Molecular recognition of a bacterial oxidoreductase domain by a nanobody

The site on this bacterial pyruvate/ketoisovalerate oxidoreductase catalytic domain-containing protein posed a problem of mixed chemistry. Across its strands, helices and loops, nonpolar side chains lay among charges and exposed backbone. A binder had to cover the former without depriving polar groups of partners. All structures and outcomes described here were model predictions, and none came from experiment.

Target sequence: MIEIKFKGRGGQGAVIASEILGRAFFLEGKYPQSFSIFGNERRGAPVFGFLRVDNEPILLKCQIKHPDHLIILDLSLTHEQEIFKELKPDGLILINSSKEMNSFANLKRFKIGLIDAGAIARSAGLGDTFNTAMLGAYVRLTHLVRMDTLIDAVRTMVPARVEENVRAVREAYEQTKVYEIEG

Starting nanobody: QVQLVESGGGLVQAGGSLRLSCAASGALSDFYTMTWFRQAPGKEREFVAAVDKSGDFTTYLPSVKGRFTISRDNAKNTVYLQMSSLKPEDTAVYYCGGIRLGSSSSSGGPGYWGQGTQVTVSS

Here is the predicted structure of the unmutated complex.
Amino acid sequence: MIEIKFKGRGGQGAVIASEILGRAFFLEGKYPQSFSIFGNERRGAPVFGFLRVDNEPILLKCQIKHPDHLIILDLSLTHEQEIFKELKPDGLILINSSKEMNSFANLKRFKIGLIDAGAIARSAGLGDTFNTAMLGAYVRLTHLVRMDTLIDAVRTMVPARVEENVRAVREAYEQTKVYEIEG
Amino acid sequence: QVQLVESGGGLVQAGGSLRLSCAASGALSDFYTMTWFRQAPGKEREFVAAVDKSGDFTTYLPSVKGRFTISRDNAKNTVYLQMSSLKPEDTAVYYCGGIRLGSSSSSGGPGYWGQGTQVTVSS
Repeated sequence: MIEIKFKGRGGQGAVIASEILGRAFFLEGKYPQSFSIFGNERRGAPVFGFLRVDNEPILLKCQIKHPDHLIILDLSLTHEQEIFKELKPDGLILINSSKEMNSFANLKRFKIGLIDAGAIARSAGLGDTFNTAMLGAYVRLTHLVRMDTLIDAVRTMVPARVEENVRAVREAYEQTKVYEIEG
Repeated sequence: QVQLVESGGGLVQAGGSLRLSCAASGALSDFYTMTWFRQAPGKEREFVAAVDKSGDFTTYLPSVKGRFTISRDNAKNTVYLQMSSLKPEDTAVYYCGGIRLGSSSSSGGPGYWGQGTQVTVSS
């Protein structure tokens, strides 16, 4: 079982991103379970998307307290101490930021993916709609779904600007920086 | 520096089986996801299979699902691709790859790749 948490603010599409990724896993014959938790639903309040995926049907109904993967759409929602408590010791974290990888050196015990999804979304003609780009970065980081499958899910589920979203997903896959151990 | 070395390729008749191995020169546990890709003559490199760090979560190209099995043995620093019911369209160079934990000095670069092993399936 893989447990995934999306952390974003209202309007950043954390919930729909979790649902698109769940669709991609479903299309590959896996069993996704998605749900969400809202803080204050408007005005940039915290929004959390959750996804469980397994090889078999999921009967769990409890919250995800210790995810395998954290997907950070908005870094302002998260402090490093919270990450160490929340993310599993061998966990993976994907961060949307324009900062350099060295800014995250304290997190090196985790697998770190880094992407400026905002810049990719603007370049693709999506303005500030960067949630689908984060999914392209997730596939680059994990390869737990195929890019073709993710793109099919994106085409089916995004409400508008389908080709722009597909372009952003492909570009994010290519541009994701991965924290690697130096020799 | 970690290196990945594929072996176990060869010539096989259609319907036959092969087991590919990928030996890591360092700790395989440093790799989150291990993958197999393949490249047929004149074609782009194609995803074949992936396995997560636990060994329990796997992903397959639809055309190989049910015929190929990926596994990893972190104690032996080895990833396997068990191939059965081989078809001529499975003919390719097979590459083992993975995405490793650690800092990156190169942005957007590919993960680690081996040199490849040739699989040829005759009709």

Residues were numbered sequentially along each chain, without an antibody numbering scheme. Each trial made substitutions in the nanobody and was compared with the baseline, the best design up to that point.

Trial 1. Aspartate 52 to tryptophan in CDR2, with glycine 109 to glutamine in CDR3, was predicted to reduce affinity. Asp52 had only grazed target Ile2 and Leu144, and Gly109 target Arg140. The variant had no reliable pose, so crowding by the larger side chains remained a conjecture. Both were discarded.

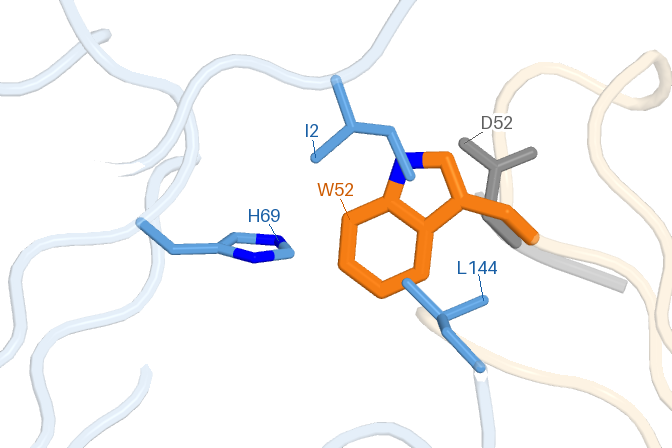
Aspartate 52 to tryptophan near target Ile2, His69 and Leu144, with the old side chain gray, the new one orange and target residues blue. Each close-up shows one of several predicted models, with close polar atoms joined by dashes; the description keeps to bonds found in a majority of the models.

Trial 2. With proline 110 to threonine in CDR3, predicted affinity decreased relative to the baseline. Pro110 had made only marginal contact with target Arg140, yet the complex could no longer be placed with confidence. The proline ring may have served to restrict the loop's shape, and it was retained.

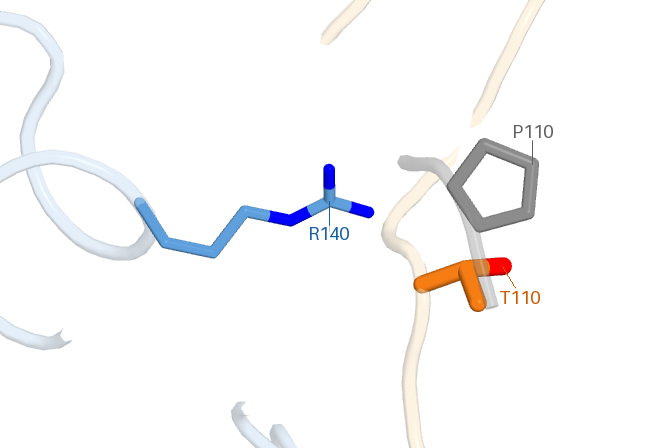
Proline 110 to threonine near target Arg140.

Trial 3. After aspartate 56 to threonine in CDR2 and glycine 108 to serine in CDR3, computed affinity turned out higher. Thr56 preserved the backbone hydrogen bond to target Asn55, and neighboring Phe57 gained packing against target Asp54. Ser108 merely brushed target Glu174. Removing a negative charge near Asp54 might have helped, though neither substitution was tested alone. Both entered the baseline.

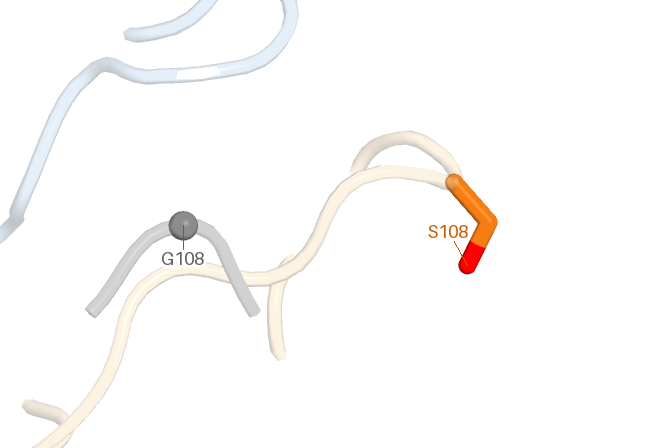
Glycine 108 to serine, with no target residue near enough to draw.

Trial 4. Adding serine 106 to glycine and glycine 109 to phenylalanine, both in CDR3, was expected to weaken binding. Position 106 lost its faint target contacts. Phe109 kept the backbone hydrogen bond to target Arg140 and packed against that residue and His143, but the binder's Thr35 and Ala50 lost their packing on His143. The ring appeared to displace existing contacts, and the pair was dropped.

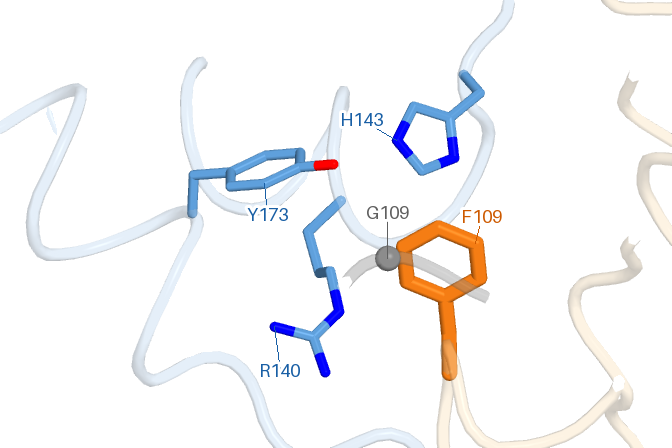
Glycine 109 to phenylalanine near target Arg140, His143 and Tyr173.

Trial 5. Threonine 59 to glutamate in CDR2, with arginine 100 to leucine in CDR3, was modelled as a strongly affinity-reducing change. Thr59 had hydrogen-bonded to the backbone of target Leu144 and packed against Leu144 and Val145, whereas Arg100 had scarcely reached target Val178. No dependable pose remained. A carboxylate plausibly suited that close, partly nonpolar setting poorly. Neither substitution was kept.

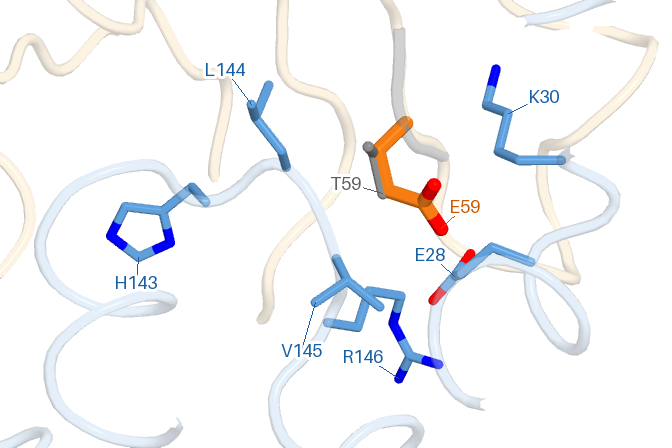
Threonine 59 to glutamate near target Glu28, Leu144, Val145 and Arg146.

Trial 6. With tyrosine 32 to glutamate in CDR1, predicted affinity increased over the baseline. Tyr32 had hydrogen-bonded to target His69 and packed against His69, Leu92 and Lys111. Glu32 kept the hydrogen bond and the Lys111 packing while adding a salt bridge to that lysine. Charge pairing apparently outweighed the lost aromatic surface, and Glu32 was carried forward.

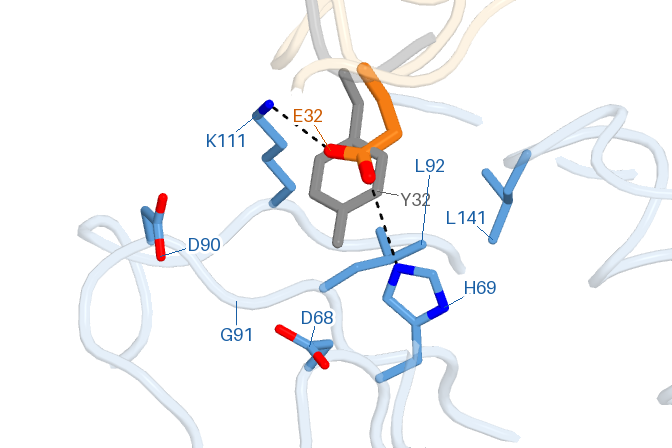
Tyrosine 32 to glutamate near target His69, Leu92 and Lys111.

Trial 7. Following threonine 35 to glycine in CDR1 and phenylalanine 57 to tyrosine in CDR2, computed affinity was much lower. Thr35 had rested on target His143, and Phe57 against target Ile2, Phe25, Lys30, Val53, Asp54 and Leu144. The variant's position was uncertain. Burying a hydroxyl in that largely nonpolar pocket could have been costly, as could removing the side chain at 35. The baseline stood.

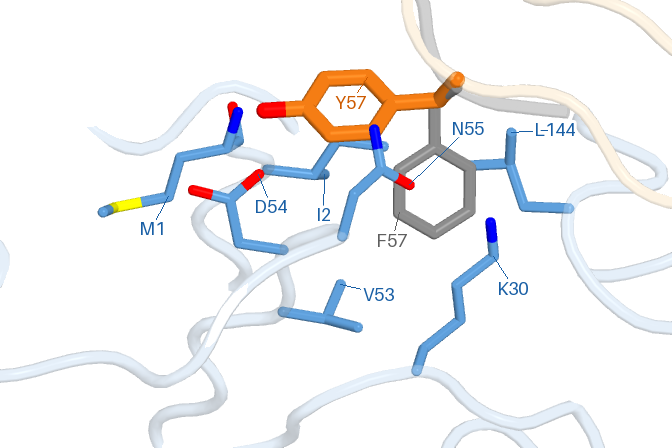
Phenylalanine 57 to tyrosine near target Ile2, Lys30, Val53 and Leu144.

Trial 8. Introducing lysine 53 to glycine in CDR2 and serine 106 to asparagine in CDR3 was expected to make binding far weaker. Although close to the like-charged target Lys111, Lys53 had formed a salt bridge with target Asp90 and a hydrogen bond to its backbone. Ser106 had no persistent partner, so removing the lysine seemed the likelier reason that no convincing pose emerged. Both were rejected.

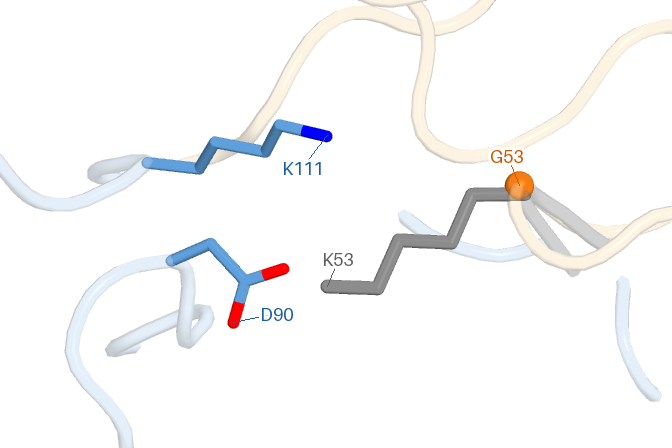
Lysine 53 to glycine near target Asp90 and Lys111.

Trial 9. Threonine 56 to aspartate in CDR2, with glycine 102 to serine in CDR3, was predicted to reduce affinity sharply. The backbones of these residues had hydrogen-bonded to target Asn55 and Tyr179, respectively, and the variant lacked a trustworthy pose. Since the starting design had accommodated Asp56, suspicion fell on Ser102, whose side chain might have hindered close backbone pairing. The baseline was unchanged.

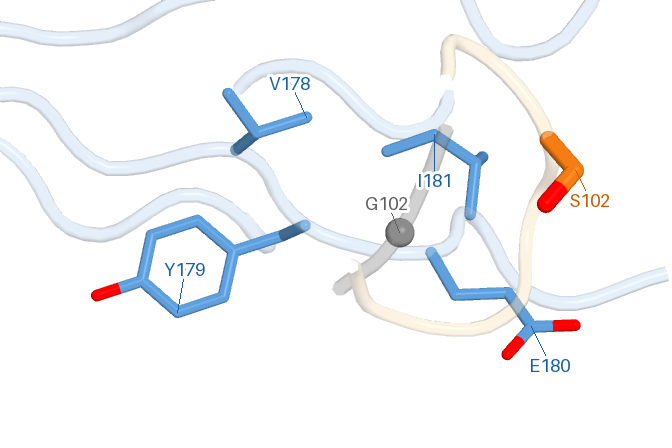
Glycine 102 to serine near target Val178, Tyr179, Glu180 and Ile181.

Trial 10. With phenylalanine 57 to histidine in CDR2 and serine 104 to phenylalanine in CDR3, modelled affinity fell far below the baseline. Ser104 had only skimmed target Tyr179, while Phe57 had occupied the pocket around target Ile2, Val53 and Leu144. As with tyrosine, a more polar ring at 57 accompanied the loss of a credible pose, suggesting a need for a nonpolar one. The pair was set aside.

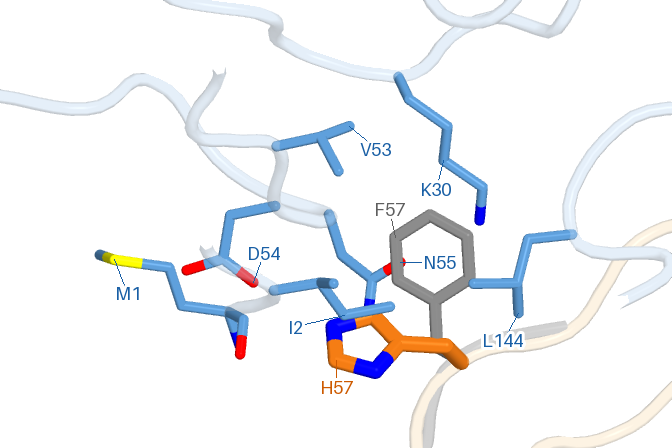
Phenylalanine 57 to histidine near target Ile2, Val53, Asp54 and Leu144.

Trial 11. After serine 103 to tryptophan and glycine 109 to leucine, both in CDR3, predicted affinity came out lower. Ser103 had lacked a lasting contact, but Trp103 packed against target Met101, Asn102, Phe104, Ala105 and Lys108. Position 109, formerly just touching target Arg140, now paired with the backbone of target Val178 and packed against Glu180. These gains did not explain the decline, although the loop's rearrangement may have carried a cost. Neither was adopted.

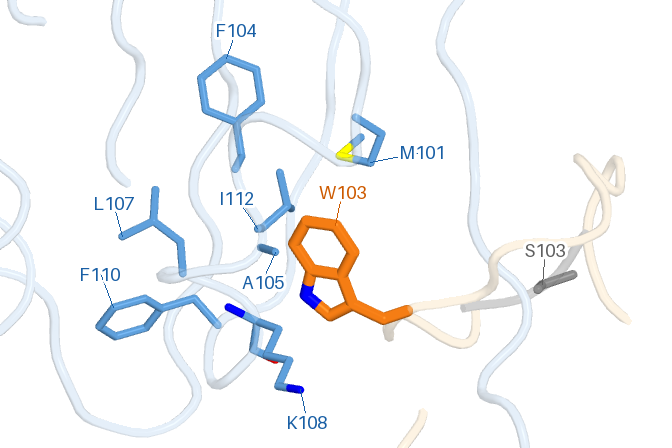
Serine 103 to tryptophan near target Met101, Phe104, Ala105 and Lys108.

Trial 12. Adding leucine 101 to phenylalanine and serine 108 to glycine, both in CDR3, was expected to tighten binding. Leu101 had packed only against target Lys111, whereas Phe101 also reached target Leu92, Ile112, Leu141 and Val178. The restored Gly108 regained light contacts around target Arg140. Fuller coverage of a hydrophobic patch was the likeliest explanation, though it was not isolated. Both joined the baseline.

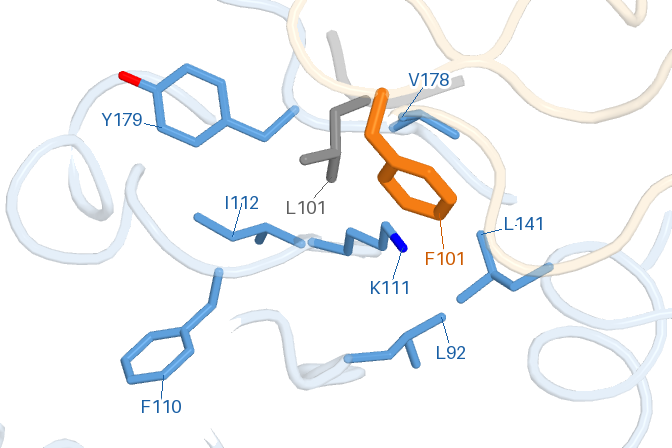
Leucine 101 to phenylalanine near target Leu92, Lys111, Ile112, Leu141 and Val178.

Trial 13. Threonine 33 to valine in CDR1, with glycine 111 to glutamate in CDR3, was computed to be a strongly affinity-reducing change. Thr33 had packed against target Thr142 and hydrogen-bonded to its backbone, while the binder's Gly111 had lain at the fringe of target Arg140. No pose could be assigned reliably. Valine matched threonine's shape but lacked its hydroxyl, which may have mattered. Both were discarded.

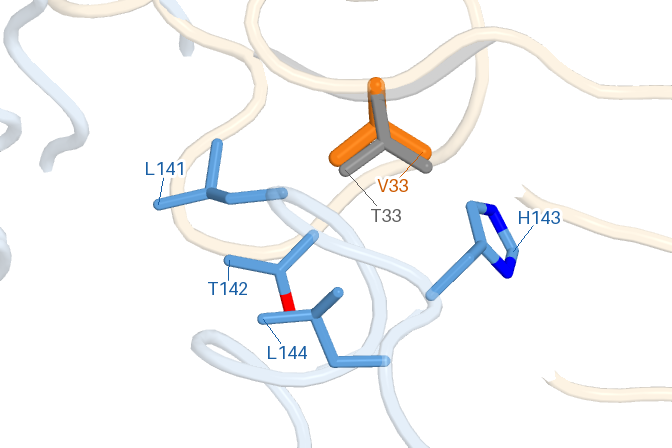
Threonine 33 to valine near target Leu141, Thr142, His143 and Leu144.

Trial 14. With threonine 58 to aspartate in CDR2 and proline 110 to tyrosine in CDR3, predicted affinity dropped steeply from the baseline. The nanobody adopted a different pose, in which position 58 lost its backbone hydrogen bond to target Lys30. Tyr110, away from the proline's place near target Arg140, hydrogen-bonded to target Lys111 and packed against it and Ile181. The result again suggested a structural role for Pro110, and the baseline stood.

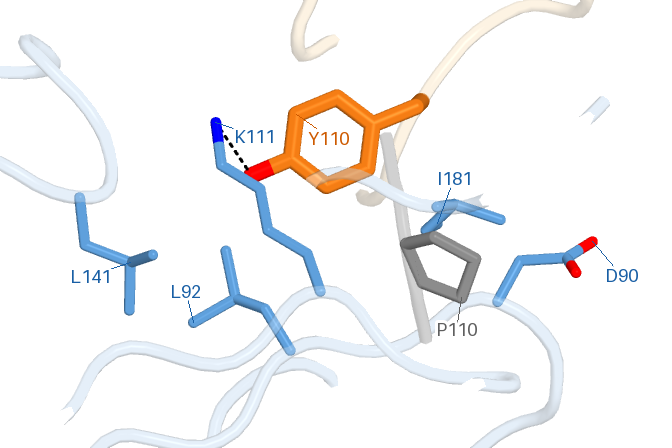
Proline 110 to tyrosine near target Asp90, Leu92, Lys111 and Ile181.

Trial 15. Following threonine 35 to asparagine in CDR1 and serine 103 to lysine in CDR3, modelled affinity was higher. Position 35 loosened its packing on target His143, and position 103 stayed peripheral, trading a glancing contact with target Glu180 for one with Lys108. Elsewhere, the binder's Thr33 gained packing on target Leu144, and its Ile99 on target Arg140. The benefit therefore seemed indirect. Both substitutions were carried forward.

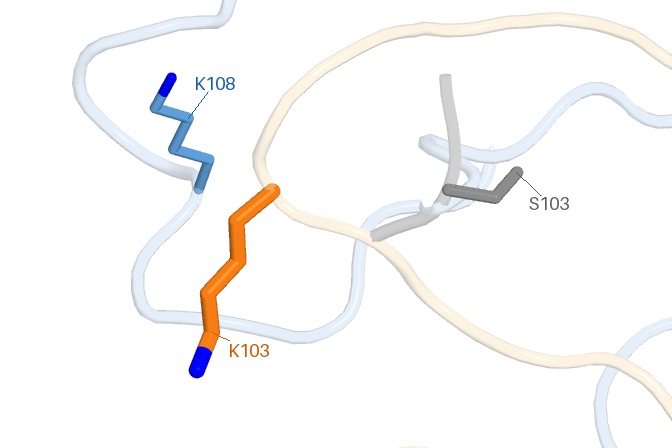
Serine 103 to lysine near target Lys108.

Trial 16. Introducing aspartate 30 to glutamine in CDR1 and threonine 59 to glutamate in CDR2 was expected to weaken binding greatly. Asp30 had only bordered target Lys111 and Ile181, while Thr59 had still engaged target Leu144 and Val145. As in trial 5, no secure pose was found, which strengthened the inference that Glu59 fitted poorly. Neither was kept.

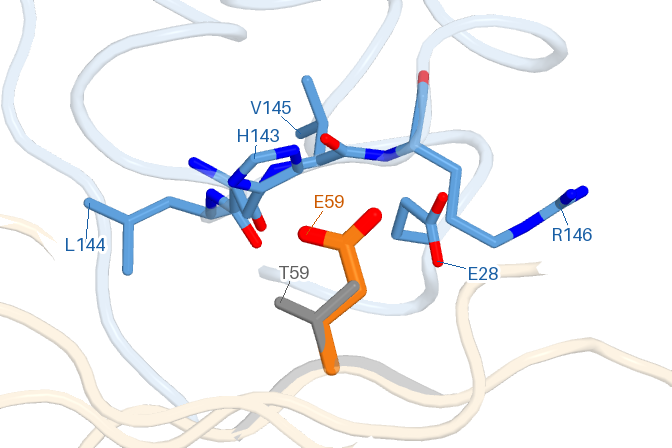
Threonine 59 to glutamate near target Glu28, His143, Leu144, Val145 and Arg146.

The best design came from trial 15. It differed from the start by Glu32, Asn35, Thr56, Phe101 and Lys103, and was predicted to bind far better, with a confidently modelled interface.

Final nanobody: QVQLVESGGGLVQAGGSLRLSCAASGALSDFETMNWFRQAPGKEREFVAAVDKSGTFTTYLPSVKGRFTISRDNAKNTVYLQMSSLKPEDTAVYYCGGIRFGKSSSSGGPGYWGQGTQVTVSS

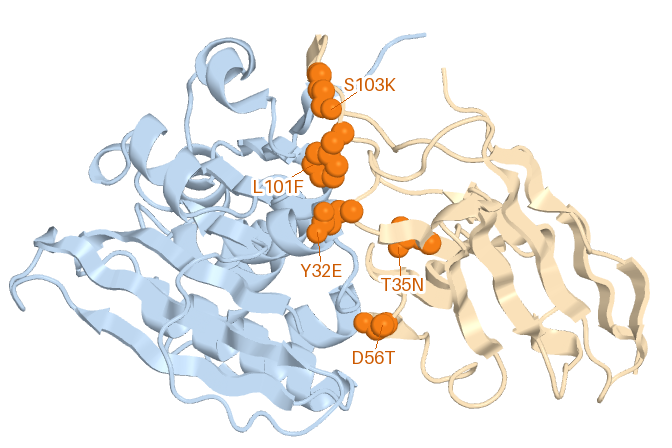
The whole final complex, with the target pale blue, the binder pale orange and side chains that differ from the start as orange spheres.

The predictions favored nonpolar aromatic rings at two binder positions: Phe57 in the pocket around target Ile2, Val53 and Leu144, and Phe101 on the patch around target Leu92, Leu141 and Val178. They also favored complementary charges, with Glu32 facing target Lys111 and Lys53 facing target Asp90. Small hydroxyl side chains at 33 and 59 suited the backbone of target Thr142 and Leu144, while Gly102 paired with target Tyr179, and Gly109 and Pro110 lay against target Arg140.

The changes to avoid were polar rings at 57, glutamate at 59, larger residues at 109, and loss of Lys53 or Pro110. Only the preferences for Glu32 and Pro110 rested on single substitutions, and the others were inferred from pairs. Added contact alone did not ensure better predicted binding, particularly when it disturbed existing interactions.